Fitting a minibinder to a DUF2958 protein

The surface this binder covers is a mostly helical patch near the N-terminus of a DUF2958 domain-containing protein from Pseudomonadota, where hydrophobic side chains lie among polar and positively charged ones. The 91-residue minibinder meets it with helix 4, helix 5 and the loop between them.

Target sequence: MKKTNTCARLSIEAFSALFELRSFINQSQKKVLALLMKGEEAEFFMNQLIALEKLVSSMPVTYQQDGKGDAAVVYLHYFAGGSDWYITEKDMAGGVAQAYGLAILNGDLEMAEMGYISIAELTQCGVEIDLYFKPCTLGQIKKTRGLLLEI

Starting binder: SKEEEEEFEDIDWEEIKELFDEFGIDIEEVLKKPSPEILIKLMDIVMELFDELVVDPDNVDEKIIKKFEILMMVLEIIQDEIEEKEEEEEN

The two are predicted to dock like this:
């Protein structure tokens, strides 16, 4: 298998991105991603991680979207089974302890609610980050999911 | 940018040399004659250190984090040197 200098630069950037994201991605998923960056689809996953790191680095921190309601942007999507967590803000320190967003547990749309979300707890429980999620408004998420939410 | 400056304040050449001695690499010689072949070997070391970071997340030693940061910094330097040499040879 042949590696180019372009591939080497991309690999360095991608592993740096994965390192910076180490607190946002669960242990099993990080291990799989590291292996995928050496496989036949390596460039795809390298670019996905580089883009995700830029997104996480630039996303708002808790309280920066206060007052926006459904216009608040969702930047990250975590999922496990029928549960989903849509993150609008990361922790104020740029970390994972007290993020904010919409939680839908076991697909229970009636009990879906906004609140603090511990990304640290999600990753400890093996919840996966959605590598294919594209930021969109909370209103679009609610419409897509068919949520009957109070304003 | 302040956080980036703080990252470089705590790294000295003795720490860099100690890290690479652990892997049997003379970093001074590598920096004199950087090559794509050495980058491949160093990326394998990145994978080994990253596996340590991932396998035991509840017991990650700060020394392992520091080693990873040093290794990634040195890899960027070596890649920059290789790219500079290639530009010079094109002329």
């Amino acid at each position: 298998m042949k590696k180019t200098n372009t591939c080497a630069r991309l690999s360095i950037e991608a592993f740096s991105a994965l390192f910076e994201l180490r607190s946002f991605i669960n242990q099993s998923q990080k291990k799989v991603l590291a292996l995928l960056m050496k496989g036949e689809e390596a460039e795809f996953f390298m670019n996905q991680l580089i883009a995700l790191e830029k997104l996480v680095s630039s996303m708002p921190v808790t309280y920066q979207q206060d007052g926006k309601g459904d216009a608040a942007v969702v930047y990250l999507h975590y999922f496990a089974g029928g549960s989903d967590w849509y993150i609008t803000e990361k922790d104020m320190a740029g970390g994972v302890a007290q993020a904010y967003g919409l939680a839908i547990l076991n697909g229970d749309l009636e009990m879906a609610e906004m609140g603090y979300i511990s990304i640290a707890e999600l990753t400890q429980c093996g919840v996966e980050i959605d590598l294919y999620f594209k930021p969109c408004t909370l209103g679009q998420i609610k419409k897509t999911r068919g949520l009957l939410l109070e304003i | 940018s302040k956080e980036e400056e703080e990252e470089f304040e705590d790294i000295d050449w003795e720490e860099i040399k100690e890290l690479f001695d652990e892997f049997g690499i003379d970093i001074e010689e590598v920096l004199k004659k950087p090559s794509p072949e050495i980058l491949i070997k160093l990326m394998d070391i990145v994978m080994e250190l990253f596996d340590e970071l991932v396998v035991d997340p509840d017991n990650v030693d700060e020394k392992i984090i520091k080693k990873f940061e040093i290794l990634m910094m040195v890899l960027e330097i070596i890649q920059d040197e290789i790219e500079e040499k290639e530009e010079e040879e094109e002329n």

All structures and binding effects here are computed, not measured. Each design is made from, and compared with, the best so far, called the template. Residues belong to the binder unless marked as the target's.

Would a design with Glu9Gly, Pro36Leu, Met43Leu and Glu76Lys be a stronger or a weaker candidate? In helix 4, Met43 rests on target Ser11 and Phe15. Pro36 and Glu76 only graze the target, and loop residue Glu9 makes no lasting contact.

Result: Stronger, the prediction says, and this becomes the template. Leu43 sits against target Ser11 and Ile12, Leu36 reaches target Thr4, and Phe50 gains target Phe15 and Phe19. Better hydrophobic packing may explain it, though no single change can take the credit.

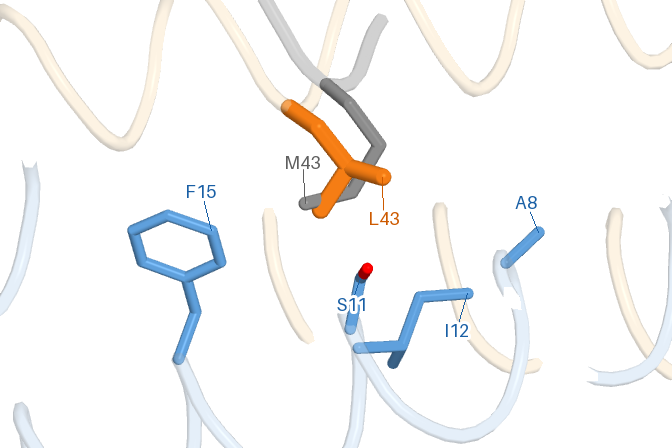
Met43Leu, with the old side chain gray, the new one orange, and target Ala8, Ser11, Ile12 and Phe15 blue. Only one of the repeated predictions is pictured each time, with dashes for its possible hydrogen bonds; the discussion ignores those that don't recur across predictions.

Is Glu52Ile affinity-enhancing, affinity-reducing or neutral? Glu52, in helix 4, has no stable contact with the target.

Result: Sharply affinity-reducing, as modelled. Isoleucine finds no partner either, while Asp44 loses its salt bridge to target Lys38. The local contacts do not explain so large a drop.

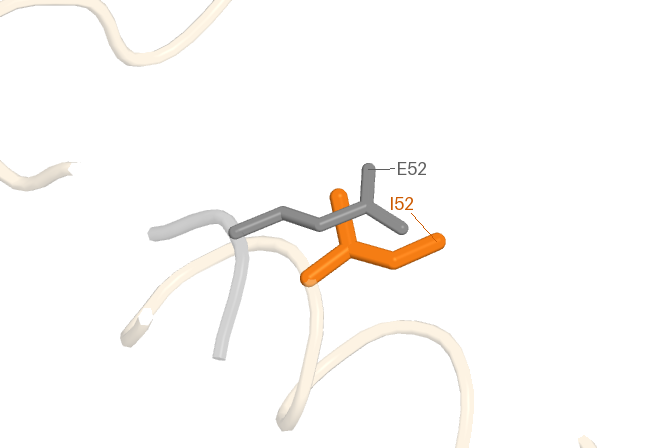
Glu52Ile, with no target residue near enough to draw.

What do Val55Ala, Ile65Arg, Lys76Ser and Ile82Thr do to binding? All four original residues merely brush the target, Val55 from the loop and the others from helix 5.

Result: They greatly weaken predicted binding. No reliable pose emerges, so contacts cannot tell us why.

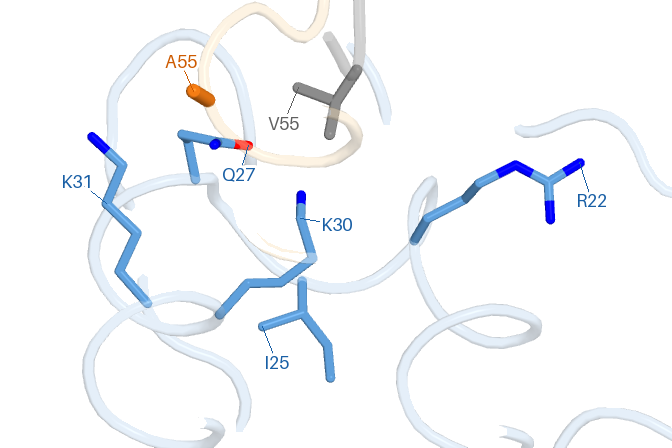
Val55Ala laid onto the template's pose, near target Arg22, Ile25, Gln27 and Lys30.

How would Phe50Tyr, Phe68Glu, Glu83Lys and Glu86Arg change engagement? Both phenylalanines touch target Phe19, Glu83 pairs with target Arg9, and Glu86 hydrogen-bonds to target Asn5.

Result: Computed engagement is far weaker, and the binder cannot be placed with confidence. Putting a charge on the hydrophobic patch and reversing the one facing target Arg9 are both plausible causes.

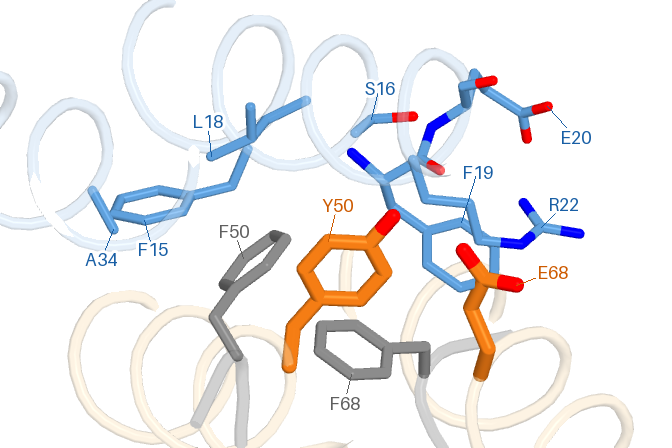
Phe50Tyr and Phe68Glu laid onto the template's pose, around target Phe15, Leu18 and Phe19.

True or false: Glu69Arg makes a weaker binder? Glu69, in helix 5, lies against target Phe19.

Result: True, it is predicted to be much weaker. Arginine keeps that contact but brings a positive charge close to target Arg22, so repulsion is the likely cost.

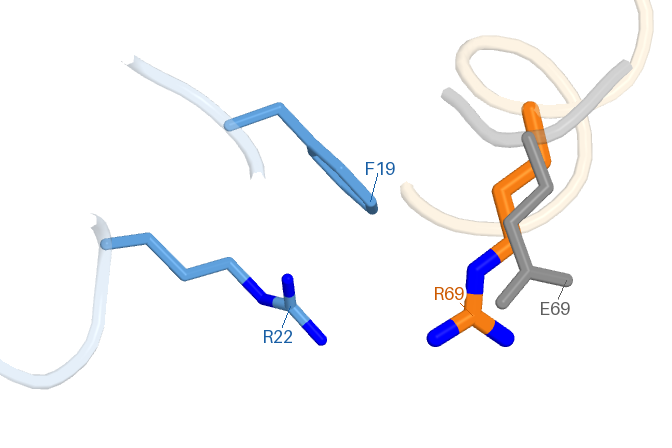
Glu69Arg beside target Phe19 and Arg22.

Would Leu36Gln, Leu75Met, Glu83Pro and Glu86Leu make a stronger or a weaker candidate? The leucines touch target Thr4 and Ile12, and the glutamates hold target Arg9 and Asn5.

Result: Far weaker, by prediction. Met75 stays on target Ile12, but the other three positions let go. Proline removes a salt bridge and may also distort helix 5.

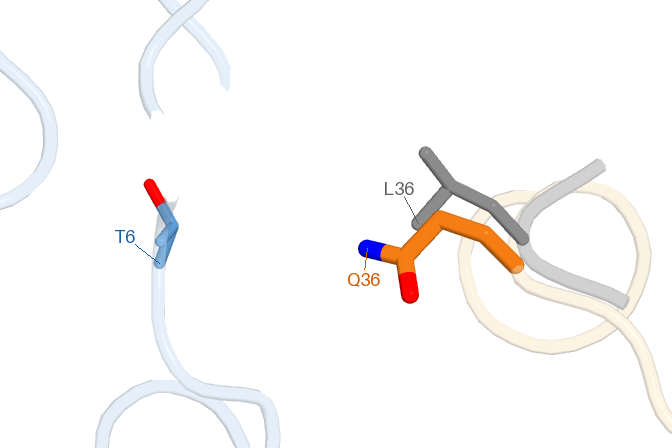
Leu36Gln near target Thr6, with the template laid onto the new pose.

Do Val55Asp, Asp56Gln, Met72Thr and Lys76Tyr enhance affinity, reduce it or leave it alone? Met72 covers target Ile12, Phe15 and Ser16, while the others make only glancing contact.

Result: They reduce expected affinity steeply. Asp55 forms a salt bridge with target Lys31 and Tyr76 meets target Ile12, but Thr72 only skims target Ser16. The lost hydrophobic cover may outweigh the gains.

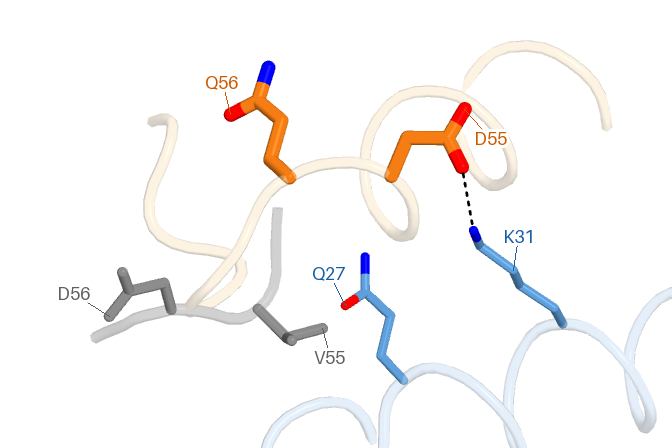
Val55Asp and Asp56Gln near target Gln27 and Lys31, with the template laid onto the new pose.

What does Phe68Leu do to binding? The original ring, in helix 5, leans on target Phe19.

Result: It weakens modelled binding. Leucine still reaches target Phe19, but probably matches that aromatic surface less well than another ring does.

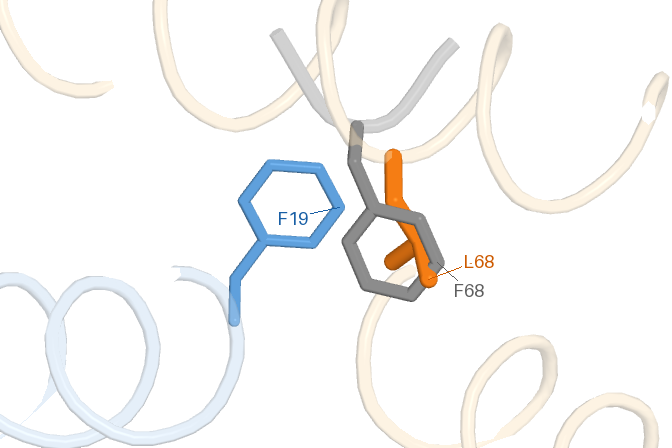
Phe68Leu against target Phe19.

How would Met47Gln, Ile65Asp, Leu75Met and Glu83Thr alter engagement? Met47 spans target Phe15, Ala34 and Lys38. Ile65 grazes target Phe19, Leu75 touches target Ile12, and Glu83 pairs with target Arg9.

Result: Predicted engagement falls a long way, with no dependable pose. Making hydrophobic positions polar and removing the acid opposite target Arg9 could both contribute.

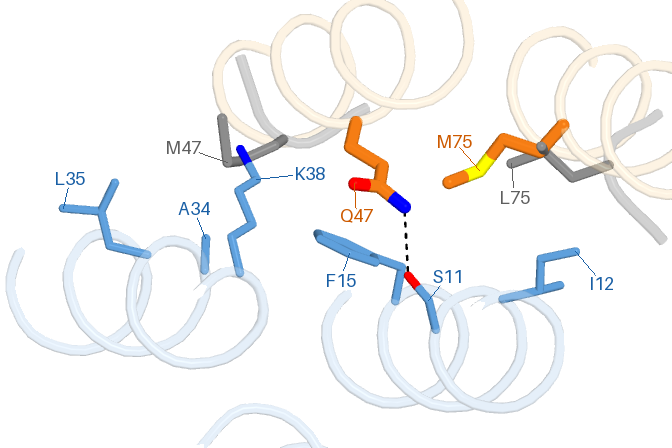
Met47Gln and Leu75Met with target Ile12, Phe15, Ala34 and Lys38.

True or false: Phe68Tyr, Glu69Ser, Glu83His and Glu86Arg weaken the binder? Phe68 and Glu69 contact target Phe19, while Glu83 and Glu86 engage target Arg9 and Asn5.

Result: True, and by a wide computed margin. The pose shifts, Tyr68 hydrogen-bonds to the backbone of target Phe15, and His83 offers target Arg9 a hydrogen bond in place of a salt bridge. Losing acids probably suits this positive surface poorly.

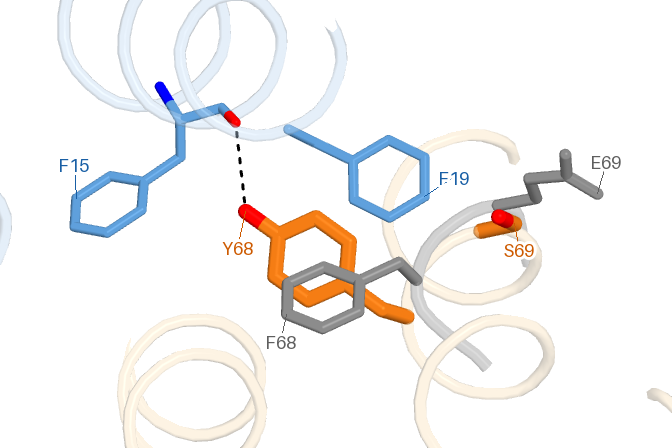
Phe68Tyr and Glu69Ser beside target Phe15 and Phe19.

Would Leu43Lys, Met47Ala, Glu69Lys and Glu86Asp give a stronger or a weaker candidate? The old residues' partners include target Ile12, Phe15, Phe19 and Asn5, respectively.

Result: Much weaker, as modelled. The binder moves, Ala47 retains only target Phe15, and Lys69 sits near target Arg22. Reduced packing and charge repulsion may overwhelm a new salt bridge from Asp86 to target Arg9.

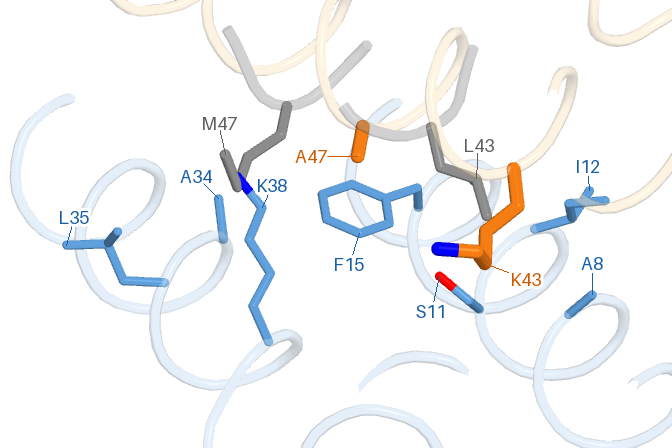
Leu43Lys and Met47Ala among target Ser11, Ile12, Phe15 and Ala34.

How should Leu36Ile, Leu53Val, Glu83Asp and Glu86Ile be categorised? Loop residue Leu53 lies on target Phe19 and Arg22, with a backbone hydrogen bond to target Gln27. The others contact target Thr4, Arg9 and Asn5.

Result: Strongly affinity-reducing, by prediction. Asp83 keeps the salt bridge and both isoleucines touch the target's N-terminus, but Val53 holds only target Phe19. A less securely seated loop is one possible cause.

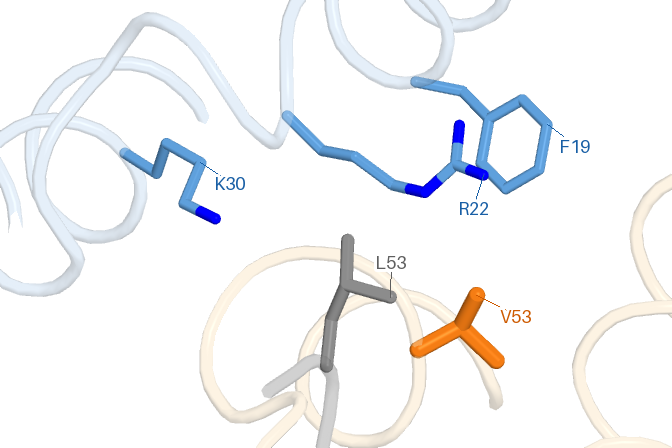
Leu53Val near target Phe19, Arg22 and Lys30.

What does Val55Asp do to binding on its own? The valine lightly touches target Arg22, Ile25, Gln27 and Lys30.

Result: It weakens computed binding. Asp55 again pairs with target Lys31, but Asp51 loses its contact there, and Phe50 loses target Phe19 and Gln27. The salt bridge seems not to repay that rearrangement.

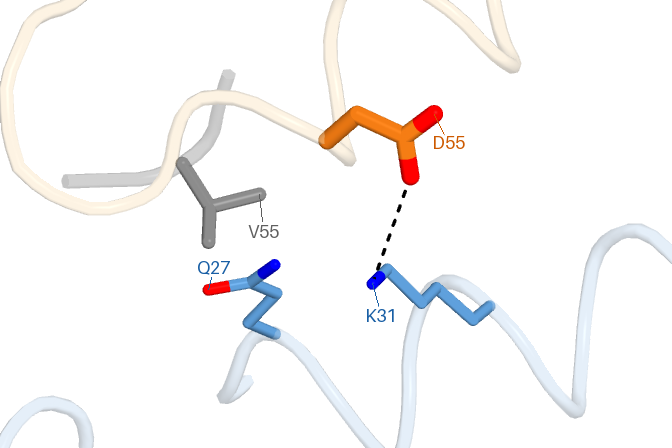
Val55Asp beside target Gln27 and Lys31, with the template laid onto the new pose.

How would Met72Ile change engagement? From helix 5, the methionine stretches across target Ile12, Phe15 and Ser16.

Result: It strengthens predicted engagement, and this becomes the template. Ile72 settles against target Ser16 and Phe19, while Leu53 leaves the latter. A less flexible side chain that remains hydrophobic may fit this spot better.

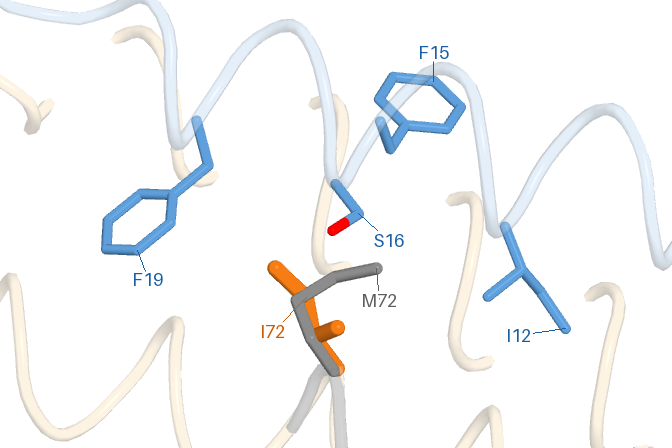
Met72Ile with target Ile12, Phe15, Ser16 and Phe19.

True or false: Leu36Asn, Ile40Met, Leu43Pro and Leu53Lys make a weaker binder? Leu36 and Ile40 hardly reach the target in this template. Leu43 covers target Ser11, Ile12 and Phe15, and Leu53 holds target Arg22 and Gln27.

Result: True, it is expected to be far weaker. The pose shifts, Pro43 meets target Phe15 and Lys38, and Lys53 has no lasting partner. Proline may disturb helix 4, and lysine may be unwelcome near target Arg22.

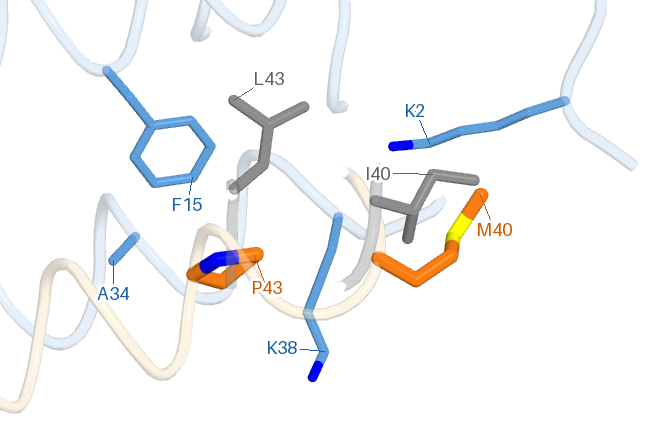
Leu43Pro and Ile40Met near target Lys2, Phe15, Ala34 and Lys38, with the template laid onto the new pose.

The best design carries Glu9Gly, Pro36Leu, Met43Leu, Met72Ile and Glu76Lys, and is predicted to bind far better than the start, with a confidently modelled interface.

Final binder: SKEEEEEFGDIDWEEIKELFDEFGIDIEEVLKKPSLEILIKLLDIVMELFDELVVDPDNVDEKIIKKFEILIMVLKIIQDEIEEKEEEEEN

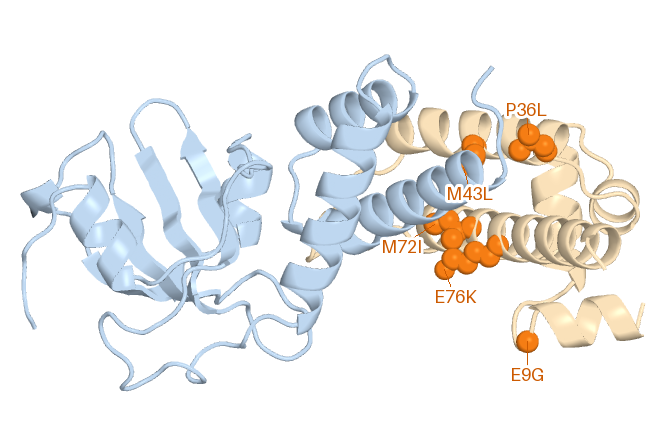
The final complex, with the target pale blue, the binder pale orange and the changed side chains as orange spheres.

The predictions favor hydrophobic cover over target Ile12, Phe15 and Phe19, supplied by Leu43, Val46, Met47 and Phe50 in helix 4 and by Phe68, Ile72 and Leu75 in helix 5. Single changes support phenylalanine over leucine at 68 and isoleucine over methionine at 72. In the loop, the favored design keeps nonpolar Leu53 and Val55 against target Arg22. Acids line the edge, with Asp44 facing target Lys38, Glu83 target Arg9, and Glu86 target Asn5.

The predictions argue against a positive charge at binder position 69, aspartate at 55 and isoleucine at 52. Prolines within the contact helices and polar replacements on the hydrophobic face also look unfavorable, though those appear only alongside other changes.